Student: The target is a bacterial DUF5615 domain-containing protein: MIILLGENFPLRAYTKLRQEGFSLEHILLGQRGIPDTQIMTRLKREELLFLTQDEDFVEVAPDCKANIIWSQVSQSMPIDKRVEIWVNAVKEFVSKKWKEKFFEFYDDGKLHPIEVTKT

The starting nanobody, numbered sequentially along its chain, is: QVQLQESGGGLVQAGGSLRLSCAASGSLSNANKAGWYRQAPGKQRELVAAIEFGVKPEYANSVKGRFTISRDNAANTVYLQMNSLKPEDTAVYYCNVKKLIKPTVEITYWGQGTQVTVSS

Here is the predicted structure of the unmutated complex.
């Protein structure tokens, strides 16, 4: 499964995921200034895992083939601890077969399925 | 971070009362709506009661006058007071909370459900 990290994730998150056995081909870093619309188009067409901190990507979740995990980890937490939580959330997602495609998580890194609707 | 847990279900004789509680982790003050739904065996899940800040509570016709929904934001809890219970009220009861993250985008959080059984 391809893992795409959204914008504003540090390189350290990518590095830590590689240390956990994820290859470069399975992790795409979104920090190269790719327009959000291009990312959203990809999310609509591909079954991948997308890690994001940006609620704008949660908005498009109902239209997506991609799995989306939405980090709401506290930004006041030290970077090394935040990286650990993000990595653990990715590991939890890939360790199971989920019925759900959209999740949020907080400081404990546990995935909670969410139902997203447009009104 | 909203996580919901229902309690207060059980076995009760017809005409009896139960109070269901839906405890939330995190703040319900940001929630747009809260509600109780039920699903009887072989039936679709149906709305029982809903409450929205600043709006009069909504009830299914089958429970009007018998059930009361209420919300305590300080306790992060939504309640369903069920009086004059009937065998047809037998179902798994689920609470939900709806949080608006954009003007047109809503996240719904569901509880795991609590069984209510009304014996005749």
């Amino acid at each position: 499964m391809i893992i795409l990290l959204g914008e504003n994730f540090p390189l350290r998150a990518y590095t830590k995921l590689r240390q956990e056995g994820f290859s470069l081909e399975h992790i795409l870093l979104g920090q190269r200034g790719i327009p959000d619309t291009q990312i959203m188009t990809r999310l609509k067409r591909e079954e991948l895992l997308f890690l994001t901190q940006d609620e704008d990507f949660v908005e498009v979740a109902p239209d997506c083939k991609a799995n989306i995990i939405w980090s709401q980890v506290s930004q006041s937490m030290p970077i090394d601890k935040r990286v650990e939580i993000w990595v653990n959330a990715v590991k939890e997602f890939v360790s199971k077969k989920w019925k759900e495609k959209f999740f949020e998580f907080y400081d404990d890194g546990k995935l909670h399925p969410i139902e997203v609707t447009k009104t | 971070q909203v996580q919901l847990q229902e309690s207060g279900g059980g076995l009760v004789q017809a005409g009896g009362s139960l109070r269901l509680s839906c405890a939330a982790s995190g703040s319900l003050s940001n929630a747009n709506k809260a509600g109780w739904y039920r699903q009887a065996p072989g039936k679709q899940r149906e709305l029982v009661a809903a409450i929205e800040f600043g709006v009069k509570p909504e009830y299914a016709n089958s429970v009007k006058g018998r059930f009361t929904i209420s919300r305590d934001n300080a306790a992060n809890t939504v309640y369903l007071q069920m009086n004059s219970l009937k065998p047809e009220d037998t179902a798994v009861y689920y609470c939900n909370v709806k949080k608006l993250i954009k003007p047109t985008v809503e996240i719904t959080y569901w509880g795991q459900g609590t069984q209510v059984t009304v014996s005749s």

Tutor: All structures and outcomes here are predictions, not experimental measurements.

Student: The first step swaps V105P and Y109N in the binder's CDR3 loop. V105 touches target E59, and Y109 hydrogen-bonds to target E104. Should this variant bind worse?

Tutor: Yes, it is predicted to bind far worse, with no reliable placement. Proline may distort the backbone, and asparagine may fall short of E104. The starting design remains the parent, our best so far.

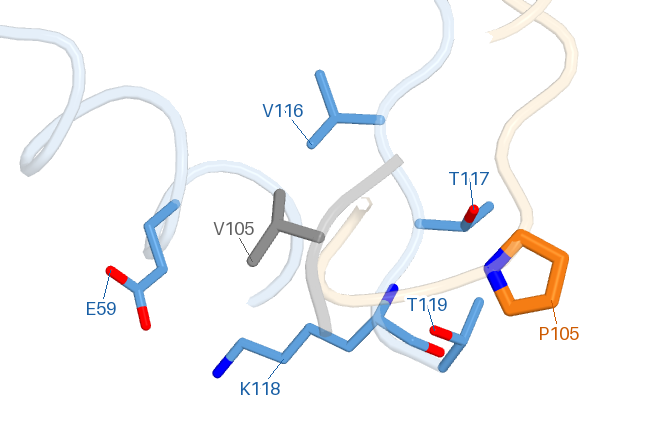
V105P on the parent's pose, with the old side chain gray, the new orange, and target residues, including E59 and V116, blue. Throughout, dashed lines are the polar contacts of just the one model drawn; the text counts only contacts that most of the models share.

Student: Binder I101 touches target V58 and W70, and I107 touches target W70 and I114. Is binding gained or reduced with I101M and I107L?

Tutor: Neither; predicted binding is about the same, so the parent stays. M101 keeps V58 and L107 meets target V116, suggesting this greasy patch accepts similar hydrophobic shapes.

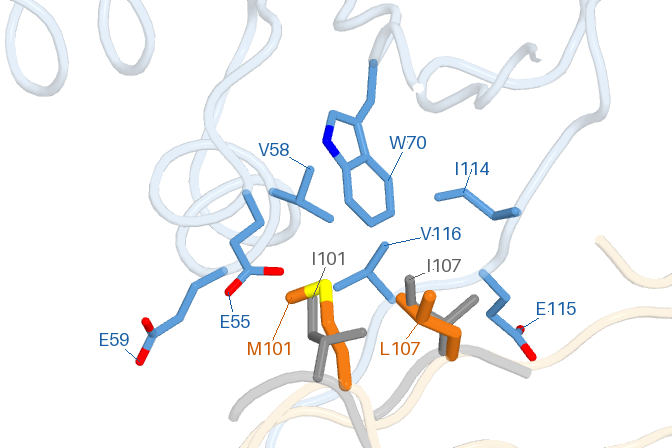
I101M and I107L beside target V58, W70, I114 and V116.

Student: Binder K102 lies against target E55 and salt-bridges to D56. Would K102R, with I101F at that greasy patch, make binding worse or better?

Tutor: Far better, by prediction, and this becomes the parent. F101 keeps V58 and W70 and adds E55, while R102 salt-bridges to target E55, D56 and E59. Arginine's broad charged group probably suits the acidic cluster, and the ring may pack more fully, but their effects aren't separated.

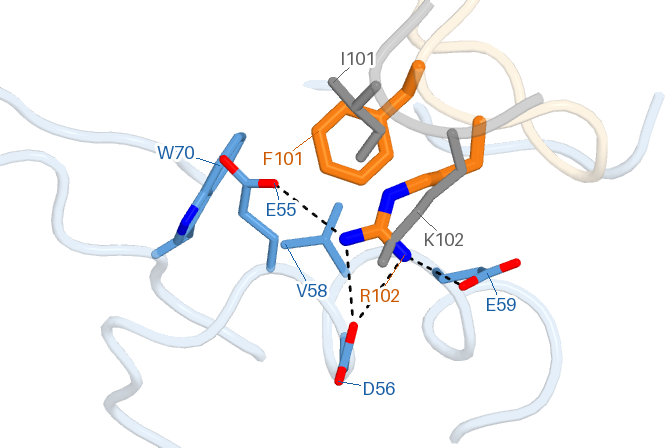
I101F and K102R beside target E55, D56, V58, E59 and W70.

Student: Would you expect F101L and R102N, replacing that ring and those salt bridges, to loosen the hold?

Tutor: Yes, the modelled hold loosens. L101 keeps target E55 and V58 but loses W70, and N102 only grazes E59. Losing the positive charge is a likely cost.

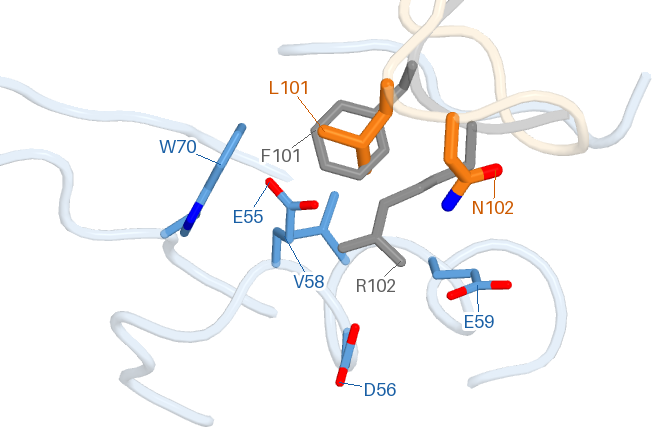
F101L and R102N beside target E55, V58, E59 and W70.

Student: Binder V105 touches target E59, P62, V116 and T117, and I107 touches I114. Binder E106 and T108 pair backbones with target T117 and E115. Should V105N, E106V, I107K and T108W bind worse than the parent?

Tutor: Yes, far worse in the prediction, which finds no dependable arrangement. Polar groups at 105 and 107 probably suit the hydrophobic surface poorly.

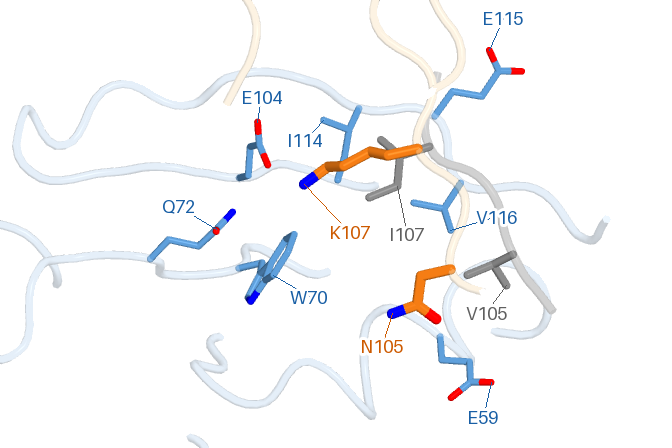
V105N and I107K on the parent's pose, near target E59, I114 and V116.

Student: Binder P103 and T104 hydrogen-bond to target T119, between the packing residues F101 and V105. Is binding gained or reduced with F101S, P103I, T104D and V105A?

Tutor: Greatly reduced, the model says, and the pose is uncertain. Serine and alanine offer less packing surface, and aspartate may repel target E59.

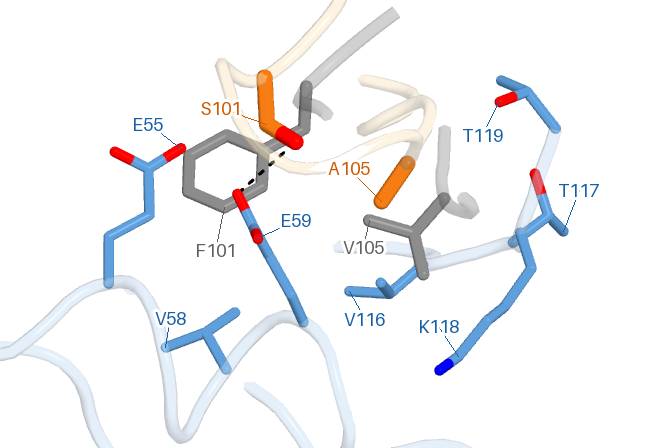
F101S and V105A beside target V58, E59 and V116.

Student: Binder R102 pairs with the acids, P103 and T104 bond to target T119, and Y109 touches target I114. Would R102Y, P103G, T104D and Y109K make binding worse or better?

Tutor: Far worse, as computed, without a trustworthy pose. Removing a positive charge and adding a negative one beside the acidic cluster is a plausible cause.

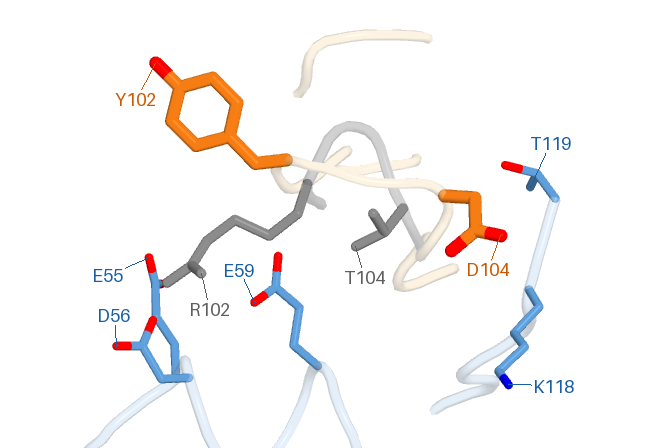
R102Y and T104D beside target E55, D56, E59 and T119.

Student: Binder V105 nestles among target E59, P62, V116 and T117, and E106 pairs with T117. Would you expect V105L and E106T to loosen the hold?

Tutor: Yes, it is predicted to loosen. T106 keeps the backbone pairing, but L105 now touches target V58, E59 and K118. Leucine may be too long for valine's niche.

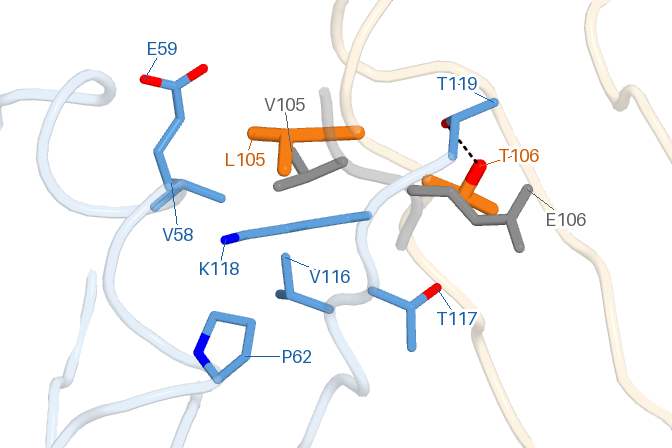
V105L and E106T beside target E59, P62, T117 and K118.

Student: Binder A34, in CDR1, has no lasting target contact, while I107 touches target I114. Should A34M with I107L bind worse?

Tutor: No, about the same is expected, so neither swap is kept. L107 touches both I114 and V116 on the target, apparently a tolerated change, and M34 still makes no stable contact.

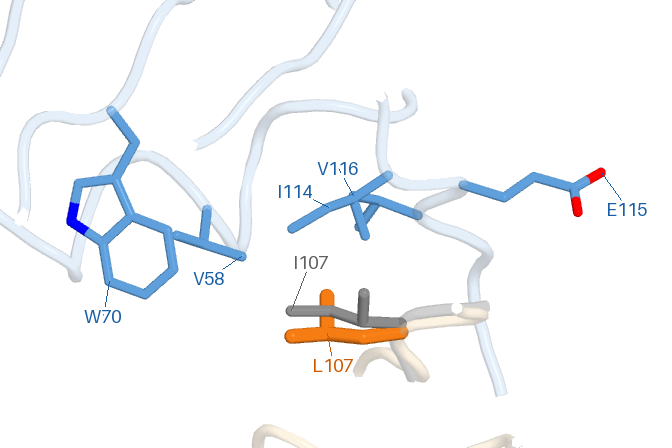
I107L beside target V58, I114 and V116.

Student: Is binding gained or reduced with I107Y and T108Y, where the parent rests on target I114 and E115?

Tutor: Predicted binding is sharply reduced, and no convincing complex forms. Tyrosine may crowd the space at 107 and upset the neighbouring backbone pairing.

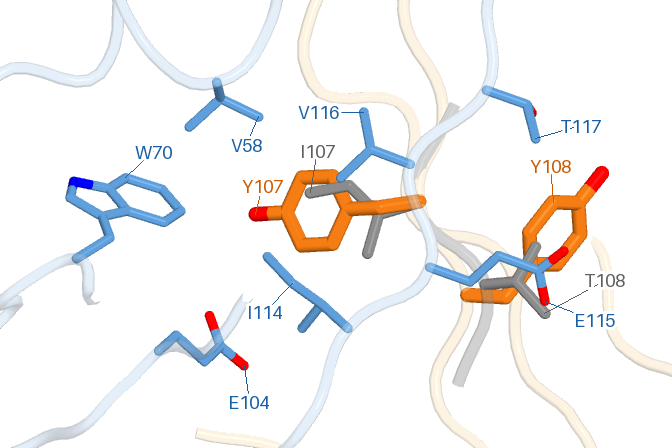
I107Y and T108Y beside target W70, I114 and E115.

Student: Would R102Q and I107T, at the residues meeting the target's acids and I114, make binding worse or better?

Tutor: Much worse, according to the model, which cannot settle on a placement. Glutamine lacks the charge and threonine is less hydrophobic, so both anchors probably suffer.

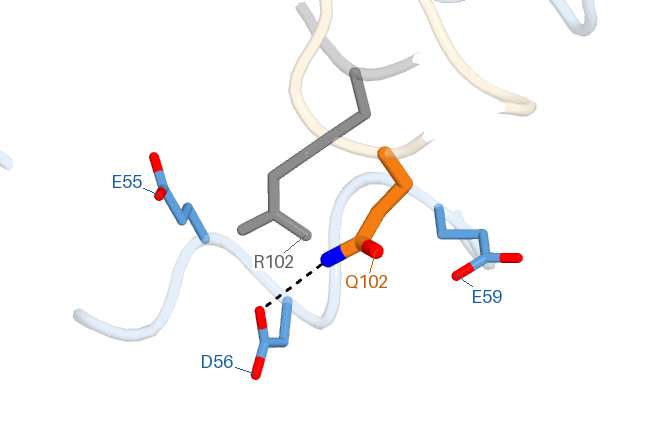
R102Q beside target E55, D56 and E59.

Student: Binder N30 in CDR1 and E52 in CDR2 lack stable target contacts, while I107 and Y109 touch target I114. Would you expect N30G, E52D, I107L and Y109W to loosen the hold?

Tutor: No, the predicted hold tightens, and all four enter the parent. W109 keeps I114 and hydrogen-bonds to target E104, and L107 adds target V116, though F101 loses W70. Earlier steps containing I107L were neutral, so tryptophan's larger ring is a plausible contributor, but no swap is isolated.

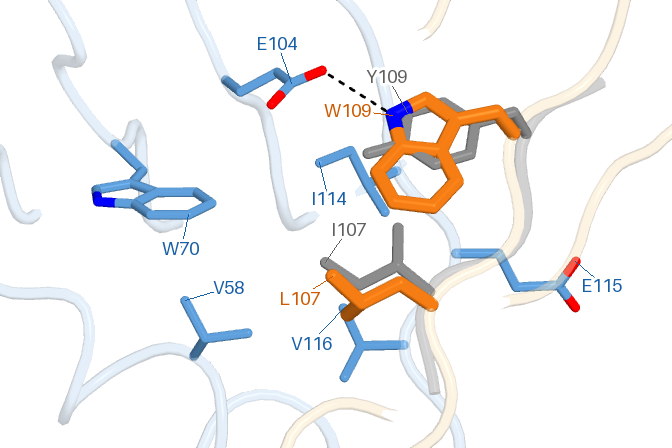
I107L and Y109W beside target E104, I114 and V116.

Student: Binder V105 now touches target E59, V116 and T117, and E106 still pairs with T117. Should V105W with E106Y bind worse than this parent?

Tutor: Yes, far worse by prediction. Those contacts survive, and the rings add target K118 and T119, but binder T104 loses its hydrogen bond to E59 and one to T119. The extra bulk may displace the loop.

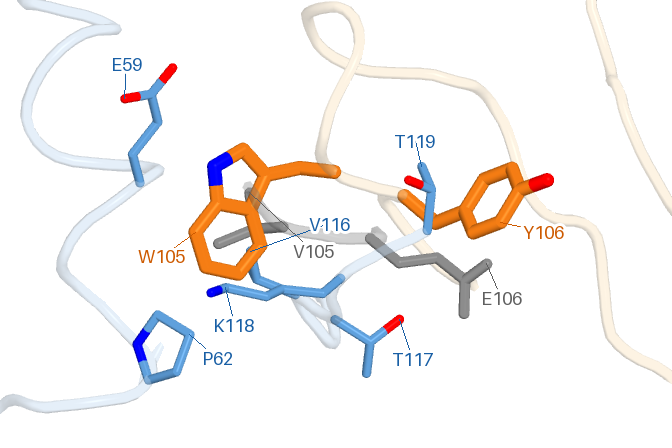
V105W and E106Y beside target E59, T117, K118 and T119.

Student: Binder F101 touches target E55 and V58, and T108 pairs with target E115. Is binding gained or reduced with F101R and T108N?

Tutor: Heavily reduced in the model, leaving no reliable contacts to read. Despite the nearby acids, position 101 probably needs a hydrophobic group against V58.

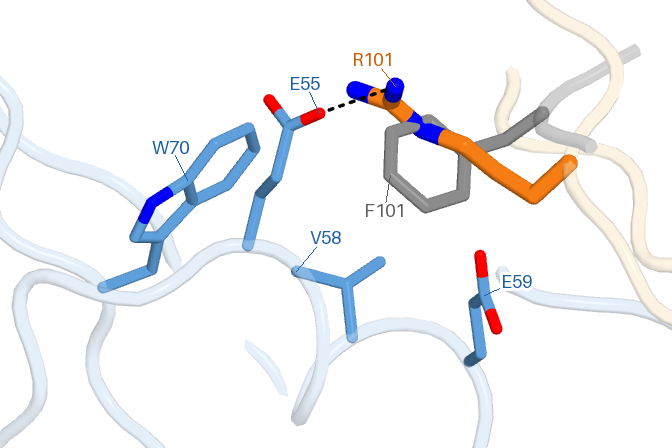
F101R beside target E55, V58, E59 and W70.

Student: Binder V105 sits against target E59, V116 and T117, and W109 meets target E104 and I114. Would V105I and W109Y make binding worse or better?

Tutor: Worse, as predicted. I105 trades V116 and T117 for target K118, and Y109 lacks the E104 hydrogen bond. Either loss could matter.

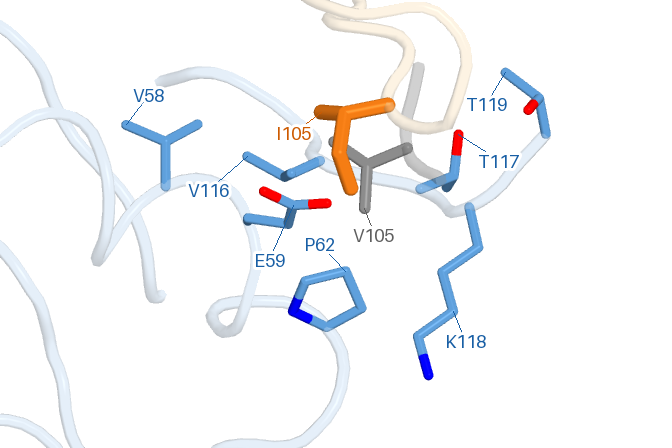
V105I beside target E59, V116, T117 and K118.

Student: Binder V55, in CDR2, has no persistent target contact, and P103's backbone bonds to target T119. Would you expect V55G and P103G to loosen the hold?

Tutor: No, the computed hold tightens, and both are kept. G103 retains that bond and G55 gains no steady partner, so their contacts don't explain the improvement.

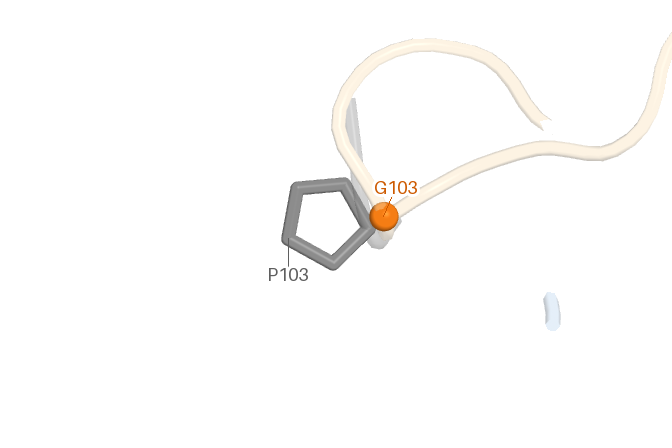
P103G, with no target residue near enough to draw.

Student: Which design comes out best overall?

Tutor: The one carrying N30G, E52D, V55G, I101F, K102R, P103G, I107L and Y109W. It has a confident modelled interface and is predicted to bind far better than the start: QVQLQESGGGLVQAGGSLRLSCAASGSLSGANKAGWYRQAPGKQRELVAAIDFGGKPEYANSVKGRFTISRDNAANTVYLQMNSLKPEDTAVYYCNVKKLFRGTVELTWWGQGTQVTVSS

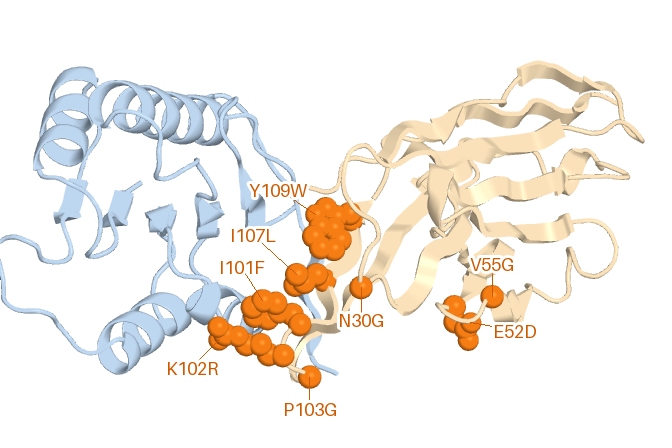
The final complex, target pale blue and binder pale orange, with side chains changed from the start as orange spheres.

Student: What does this target want from a binder?

Tutor: The predictions favor a CDR3 whose backbone at 104, 106 and 108 pairs with target T119, T117 and E115. Around that, they favor arginine at 102 for target E55, D56 and E59, and phenylalanine at 101 against V58. Compact valine suits 105, by target P62 and V116, leucine or isoleucine suits 107, by I114, and tryptophan at 109 reaches target E104 and I114.

They disfavor losing the charge at 102, aspartate at 104, polar residues at 101, 105 or 107, and anything larger than valine at 105. Because the swaps come in groups, each preference is an inference.